# Nanobody substitutions against a CopG family regulator

The target is a CopG family transcriptional regulator from Pseudonocardiaceae.

Target sequence: METGAEIQREVLAEVEGRRDHRRIRAMLERWQEQGVPAERLVDELTDLMLDLRAQNRADDEDAVAEVLDLLTGW

Starting nanobody, numbered sequentially rather than by an antibody scheme: AVQLQASGGGFVQPGGSLRLSCAASGFTFDLYLMGWFRQAPGKEREFVSYIGLSGRETYYEDSVKGRFTISRDNSKNTVYLQMNSLRAEDTATYYCAARSVYSPDRDNYDYWGQGTQVTVSS

The predicted pose of the binder on its target:
């Protein structure tokens, strides 16, 4: 069972690390398979993005915005 | 009051270029995905281009791919459309539109500009 804090922690770890697009997609797909609603992921990633903005971590914020684009993209 | 103010249209000869701008206010711009649409008289409005929050996820309708470039500047709350190699069939009113990251429908944009006219004629 994934909490909001666990979702944000896992995304942040990937963003701070390799930033591998394939690993990020796999992570998102795993949560979908576990039944995490897409709306929940959008909420958690948006909150993380704004938290990183408040910490003046522009590069990490931008990386989270890209993850969010994969969820909400065309 | 949400506003999407499109500008930069005009009259241009075939092969020419124009740069459209869309200045946004009244909402949290960097939480909205942005798109450009166009509509010629007597025709249905059609999708032209789309840009994600990061500015790196872009998509283009096949007929404009390679000629048009969408971009955004979140510090200026503005989205742009650089149009090169313009053709007569690009003549239309161009509309910018905004879709919230919370919107589930890719075809349903929340806010629309009033448009800017692009006329391509020899």
């Amino acid at each position: 069972m994934e909490t909001g804090a666990e979702i944000q922690r896992e995304v942040l770890a990937e963003v701070e690390g390799r930033r591998d697009h394939r690993r990020i997609r796999a992570m998102l797909e795993r949560w979908q398979e576990q039944g995490v609603p897409a709306e929940r992921l959008v909420d958690e990633l948006t909150d993380l993005m704004l938290d990183l903005r408040a910490q003046n971590r522009a590069d990490d914020e931008d990386a989270v915005a890209e993850v969010l684009d994969l969820l909400t993209g065309w | 009051a949400v506003q999407l103010q499109a500008s930069g249209g005009g009259f241009v000869q075939p092969g020419g270029s124009l740069r459209l701008s869309c200045a946004a206010s009244g909402f949290t711009f960097d939480l909205y995905l942005m798109g450009w649409f166009r509509q010629a008289p007597g025709k249905e409005r059609e999708f032209v281009s789309y840009i994600g929050l990061s500015g790196r996820e872009t998509y283009y309708e096949d007929s404009v791919k390679g000629r048009f470039t969408i971009s955004r500047d979140n510090s200026k709350n503005t989205v742009y459309l650089q149009m090169n190699s313009l053709r007569a069939e690009d003549t239309a009113t161009y509309y910018c539109a905004a879709r919230s990251v919370y919107s589930p429908d890719r075809d349903n944009y929340d806010y629309w500009g009033q448009g800017t006219q692009v006329t391509v004629s020899s």

All structures and binding changes described here are computational predictions, not experimental observations.

## CDR1 and the neighboring CDR2

The first design changes binder Asp30 to Tyr and Leu33 to Asn, both in CDR1. The starting nanobody has no reliable docked position, so the old contacts are unknown. Once the pair is adopted, the binder is predicted to bind more tightly, and this becomes the running best.

Tyr30 lies against target Met49, Leu50 and Arg53, while Asn33 grazes target Asp69, Thr72 and Gly73. Covering a hydrophobic patch could help, as could removing a leucine from polar surroundings, but the two effects cannot be separated.

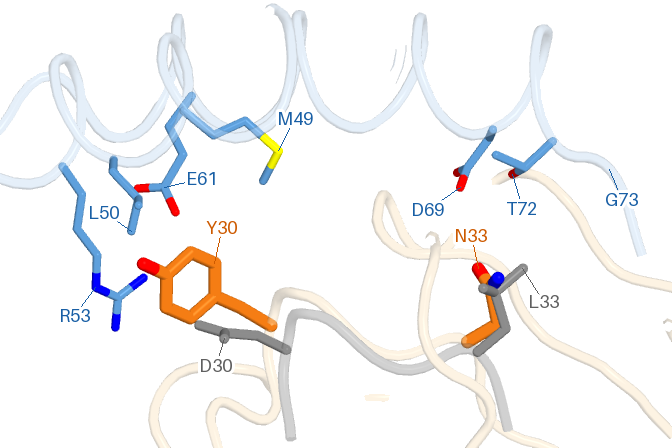
Asp30 to Tyr and Leu33 to Asn near target Met49, Leu50, Arg53 and Asp69, with old side chains gray, new ones orange and target residues blue. Each close-up shows one of several predicted models, with close polar atoms joined by dashes; the text counts only contacts that most of the models share.

Next, binder Tyr30 goes back to Asp, giving up the ring on that patch, and Glu57, which rests on target Asp69 from CDR2, goes to Arg. When this is modeled, the complex is about as stable as before, and the running best stays.

Asp30 forms a salt bridge and a backbone hydrogen bond with target Arg53. Arg57 pairs with target Asp69 and touches Ala65 and Glu66. Meanwhile, binder Tyr50 and Arg99 lose their hydrogen bonds to the target Gly73 backbone, so gains and losses may cancel.

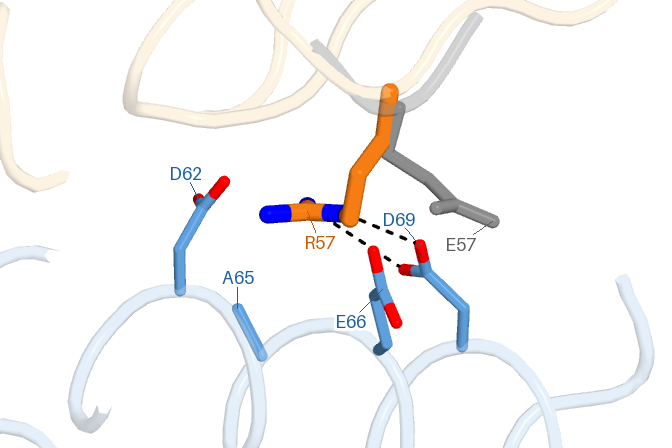
Glu57 to Arg near target Ala65, Glu66 and Asp69, with the old binder superposed on the new pose.

Within CDR2, a design combines Tyr50 to Leu with Leu53 to Gln. Binder Tyr50 lies against target Gly73 and Trp74 and hydrogen-bonds to the Gly73 backbone. Binder Leu53 sits on target Leu68, with a backbone hydrogen bond to Asp69. When you put both in, predicted affinity falls sharply. No dependable pose remains, and losing either the aromatic ring or the leucine contact could be responsible.

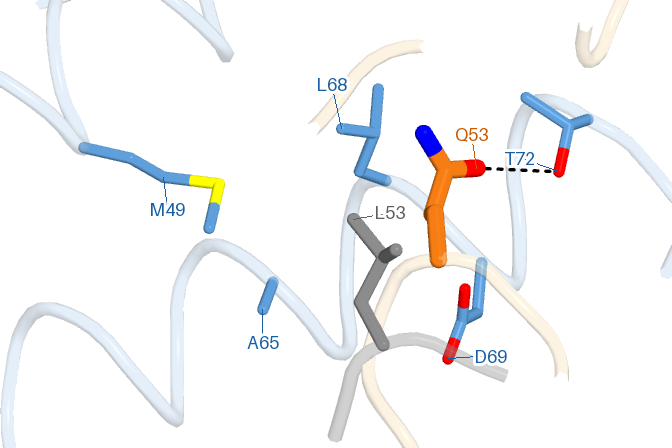
Leu53 to Gln beside target Met49, Leu68 and Asp69.

Another design takes binder Tyr30 to Ser, removing the ring from target Met49, Leu50 and Arg53, and Asp107 to Asn, at a CDR3 position with no persistent contact. Predicted affinity is retained from the running best, which stays in place. Ser30 hydrogen-bonds to target Arg53, perhaps compensating for the lost packing, and Asn107 finds no lasting partner either.

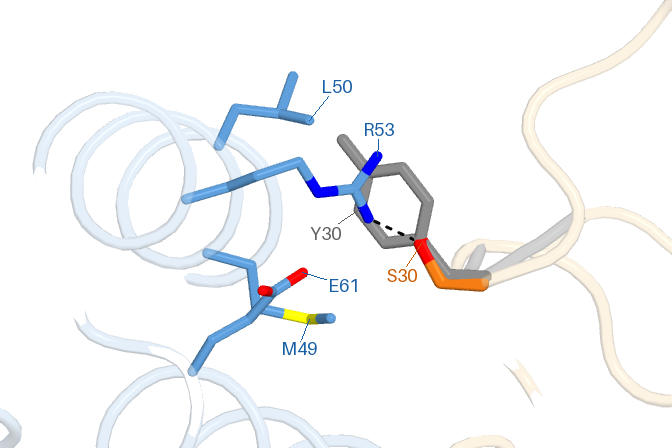
Tyr30 to Ser near target Met49, Leu50 and Arg53.

The same Tyr30 to Ser is then paired with Glu57 to Val, which removes a binder carboxylate next to target Asp69. With this variant, the binder is expected to bind much as before, and neither substitution is kept.

Ser30 again bonds to target Arg53, Val57 still touches Asp69, and binder Arg56 gains a hydrogen bond to the target Asp62 backbone. Position 57 seems fairly indifferent to charge, although both of its substitutions come with a change at 30.

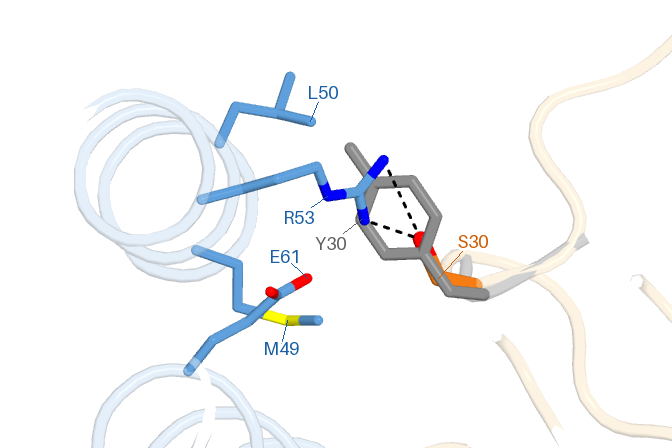
Tyr30 to Ser with target Met49, Leu50, Arg53 and Glu61.

## CDR2 against the acidic helix

Two aromatics come in together, Leu53 to Phe and Arg56 to Tyr. Binder Leu53 contacts target Leu68, while Arg56 makes a salt bridge to target Glu66 and sits near the like-charged Arg19. When the pair is modeled, the complex is destabilized and its geometry becomes uncertain. The phenyl ring may fit poorly where leucine sat, or the missing salt bridge may be the cost.

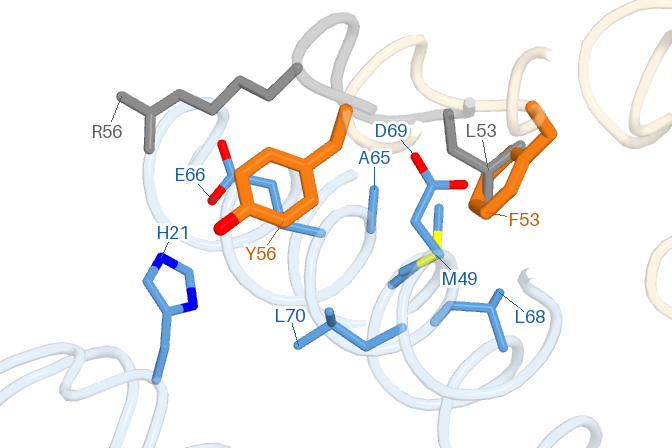
Leu53 to Phe and Arg56 to Tyr near target Glu66, Leu68 and Asp69.

The next substitutions are Gly52 to Asn and Ser54 to Arg. Binder Gly52 just brushes target Asp69. Ser54 nestles against target Ala65 and Glu66 and hydrogen-bonds to Asp69 through both backbone and hydroxyl. When you introduce them, predicted affinity drops steeply, and the binder cannot be placed reliably. Arginine looks attractive for an acidic helix, but this close approach probably leaves little room for larger side chains.

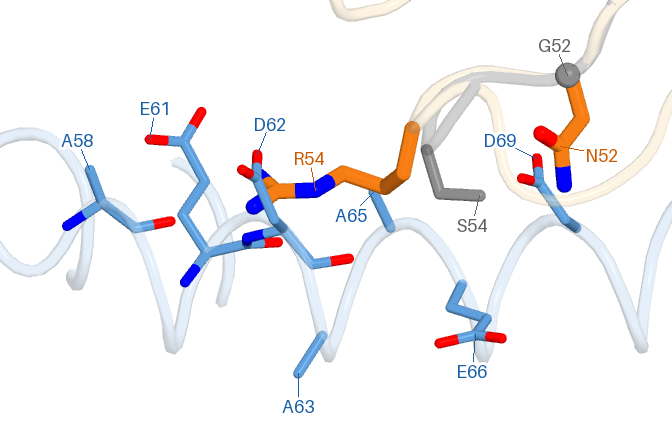
Ser54 to Arg and Gly52 to Asn, overlaid on the earlier pose, near target Asp62, Ala65, Glu66 and Asp69.

Binder Ser54 to Pro changes that same partner of target Asp69, this time alongside Tyr59 to Phe, where the binder leans on target Trp74. Predicted affinity is greatly diminished versus the running best, with no settled pose. Proline has neither a hydroxyl nor an amide hydrogen to offer Asp69, making it the likelier cause, though Phe59 is not tested alone.

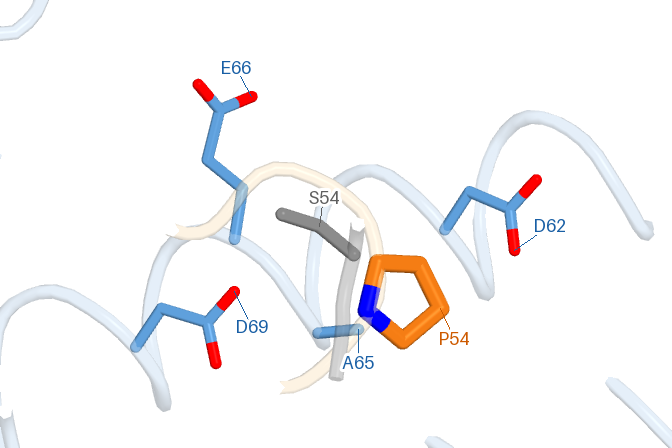
Ser54 to Pro, placed on the earlier pose, beside target Ala65, Glu66 and Asp69.

Another design makes Gly52 to Asp and Ser54 to Gly, replacing the binder residues that respectively brush and hydrogen-bond to target Asp69. Once these are in, the binder is predicted to bind far more loosely. There is no trustworthy complex to inspect, but Asp52 would bring a negative charge toward Asp69 just as Gly54 removes the hydroxyl that held it.

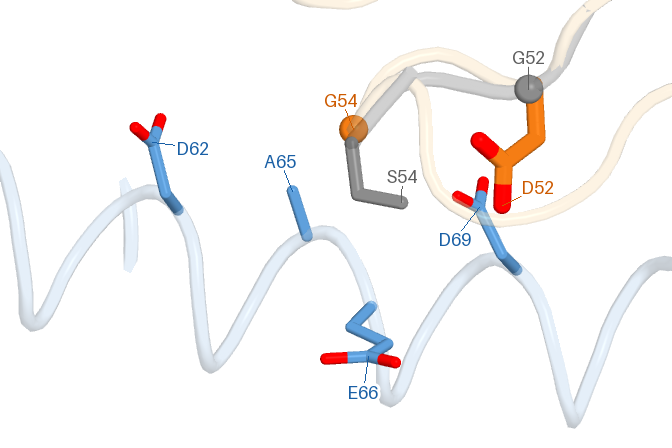
Ser54 to Gly and Gly52 to Asp, superposed on the earlier pose, near target Ala65, Glu66 and Asp69.

Now binder Leu53 to Gln is made by itself, replacing the side chain on target Leu68. In the model, the complex is strongly destabilized and loses its defined pose. This substitution is therefore enough to produce a loss like that seen with Tyr50 to Leu alongside it. Glutamine is similar in size to leucine, so the site probably needs a nonpolar group.

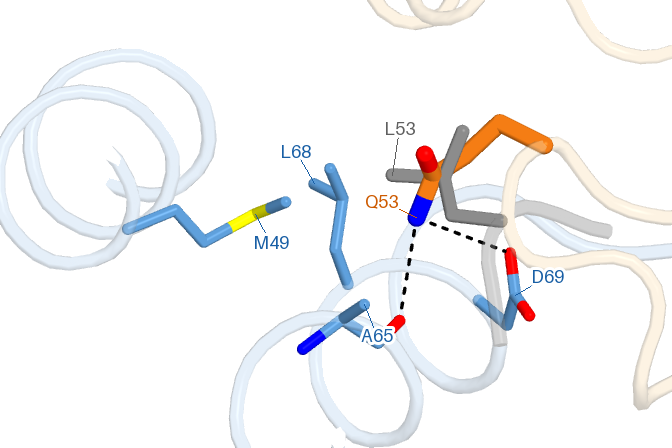
Leu53 to Gln among target Met49, Ala65, Leu68 and Asp69.

Binder Leu53 to Trp then puts a large ring at the target Leu68 contact, while Tyr30 to Asp takes one off target Met49, Leu50 and Arg53. When you make both, computed affinity falls a long way, and no convincing pose emerges. Asp30 was tolerated in another pairing, so suspicion rests on Trp53. Taken with Phe and Gln, this suggests that leucine's shape matters as well as its hydrophobicity.

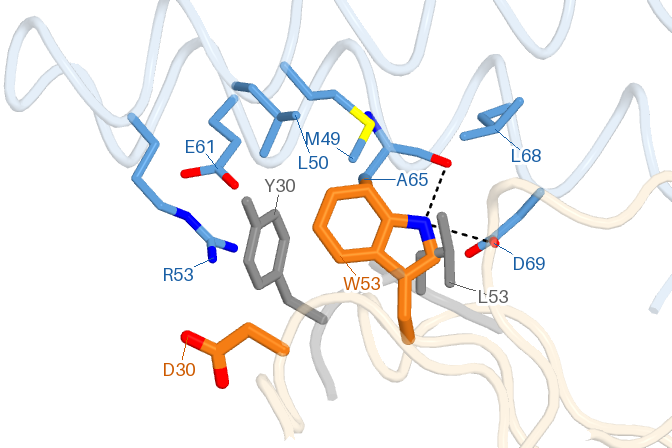
Leu53 to Trp and Tyr30 to Asp near target Met49, Leu50, Arg53 and Leu68.

## CDR3 and the helix around target Val42

In CDR3, a design changes Tyr102 to Glu and Pro104 to Leu. Binder Tyr102 lies on target Val42 and Asp43 and hydrogen-bonds to Asp43 and Thr46, whereas Pro104 has no consistent contact. Predicted affinity is greatly improved over the running best, and both substitutions carry forward.

Leu104 reaches target Ala38, Glu39 and Thr72. Binder Val101 shifts from target Val42 to Leu68, and binder Arg99 gains a hydrogen bond to the Thr72 backbone. Glu102 sits uncomfortably near target Asp43, so the gain plausibly comes from leucine's packing or from freeing the loop of proline.

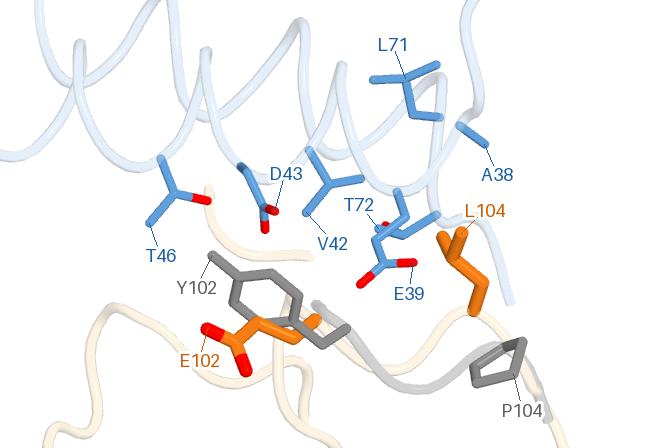
Tyr102 to Glu and Pro104 to Leu near target Ala38, Glu39, Val42, Asp43 and Thr46.

On that background, Glu102 to Phe replaces the binder carboxylate next to target Asp43. Once it is adopted, the binder is expected to bind more tightly, giving a new running best.

Phe102 settles on target Val42 and Thr46. Binder Arg106 gains a hydrogen bond to the target Trp74 backbone, while Leu104 leaves Thr72. Relieving charge repulsion and covering nonpolar surface probably both contribute. A favorable double substitution can thus leave one of its positions open to improvement.

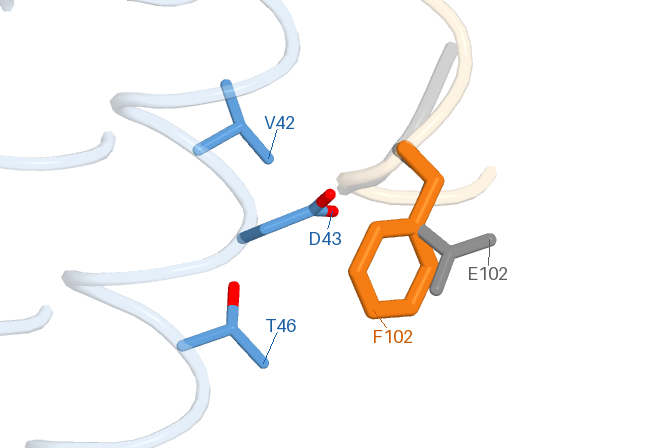
Glu102 to Phe beside target Val42, Asp43 and Thr46.

## Contacts across the three loops

The next design combines Arg56 to Ser with Leu104 back to Pro. Binder Arg56 now forms salt bridges with target Asp62 and Glu66, and Leu104 covers target Ala38 and Glu39. When this is modeled, the complex is severely destabilized, with no clear docking arrangement. Losing charge pairing in CDR2 and packing in CDR3 would explain it, though their shares are unknown.

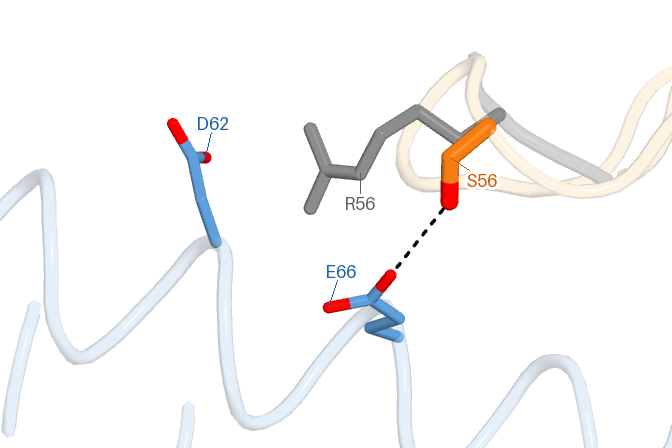
Arg56 to Ser near target Asp62 and Glu66.

Binder Gly52 to His and Leu53 to Lys alter the light touch on target Asp69 and the contact with Leu68. When you put them in, predicted affinity plunges, and the pose is unresolved. Despite the acids nearby, lysine probably suits the leucine site poorly, and histidine may crowd the space that glycine leaves.

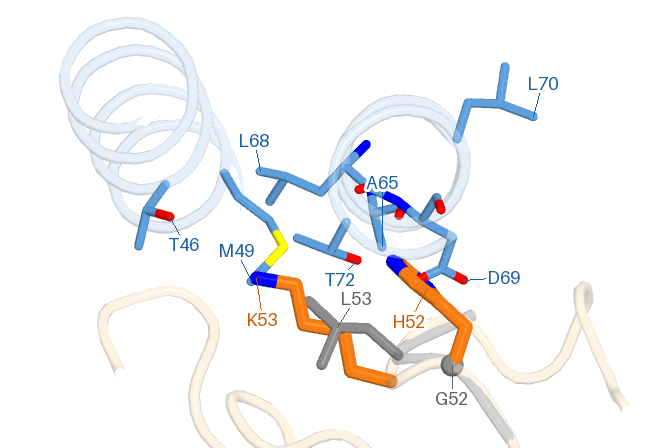
Leu53 to Lys and Gly52 to His, overlaid on the earlier pose, near target Met49, Leu68, Asp69 and Thr72.

Two glancing contacts change with Asn33 to His and Gly55 to Tyr. Both binder residues skim target Asp69, and Asn33 also skims Thr72. Computed affinity is about level with the running best, so neither is carried forward.

His33 hydrogen-bonds to target Asp69 and Thr72, and Tyr55 rests on Asp62. However, binder Ser54 trades its side-chain hydrogen bond to Asp69 for one to Asp62, and Leu104 loses target Ala38. The interface appears to rearrange without net benefit.

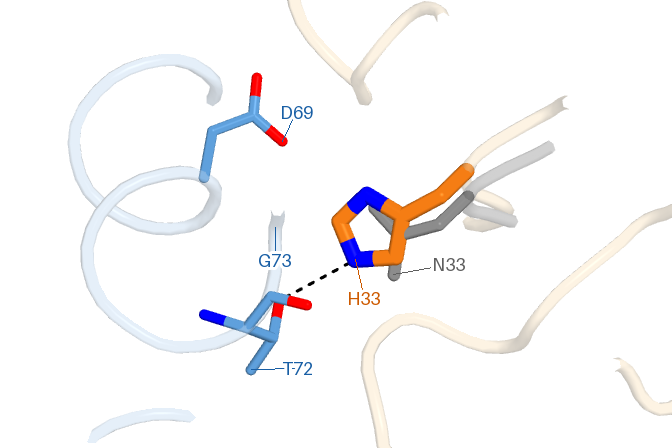
Asn33 to His beside target Asp69, Thr72 and Gly73.

Binder Tyr30 to Phe removes the hydroxyl from the ring lying on target Met49, Leu50 and Arg53. With this variant, the binder is predicted to bind as before, and the running best keeps Tyr30. Phe30 touches the same residues, suggesting that the hydroxyl adds little.

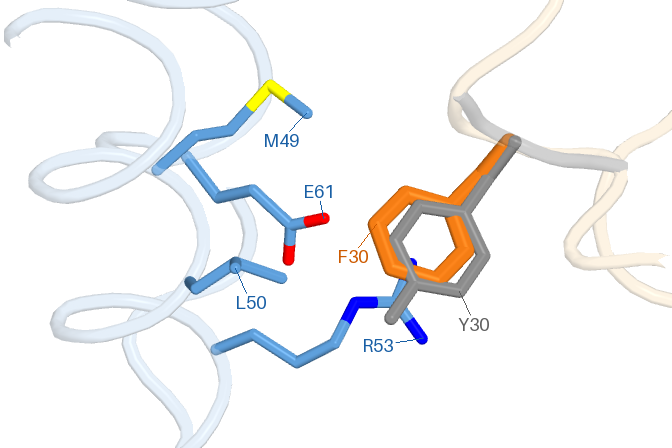
Tyr30 to Phe against target Met49, Leu50 and Arg53.

## The whole interface

The best design overall carries Asp30 to Tyr, Leu33 to Asn, Tyr102 to Phe and Pro104 to Leu. It is predicted to bind far better than the start, with moderate confidence in the modeled interface.

Its sequence: AVQLQASGGGFVQPGGSLRLSCAASGFTFYLYNMGWFRQAPGKEREFVSYIGLSGRETYYEDSVKGRFTISRDNSKNTVYLQMNSLRAEDTATYYCAARSVFSLDRDNYDYWGQGTQVTVSS

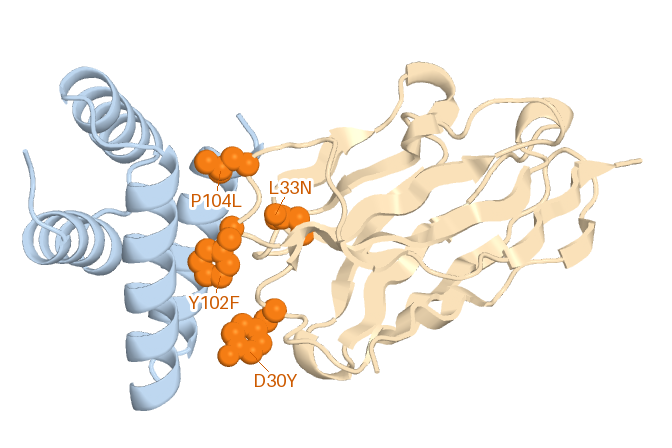
The final complex, with the target pale blue, the binder pale orange and side chains that differ from the start as orange spheres.

The predictions favor a close-fitting CDR2, with binder Leu53 on target Leu68 and Ser54 hydrogen-bonded to Asp69. They also favor keeping binder Gly52 small and Arg56 positive, the latter facing target Asp62 and Glu66. Of these, only Leu53 is tested in isolation.

In CDR3 they favor hydrophobic side chains, with Phe102 on target Val42 and Thr46 and Leu104 on Ala38 and Glu39. Binder Val101 adds a contact with target Leu68, and Arg106 bonds to the backbone of target Thr72 and Trp74. The remaining positions look more forgiving: binder 30 accepts a ring or a small polar partner for target Arg53, and 33, 55 and 57 tolerate change in the combinations tried.

They disfavor an acid at binder 102, polar or bulky aromatic replacements at 53, and designs that enlarge Gly52 or replace Ser54, even with a charge that seems to complement the target.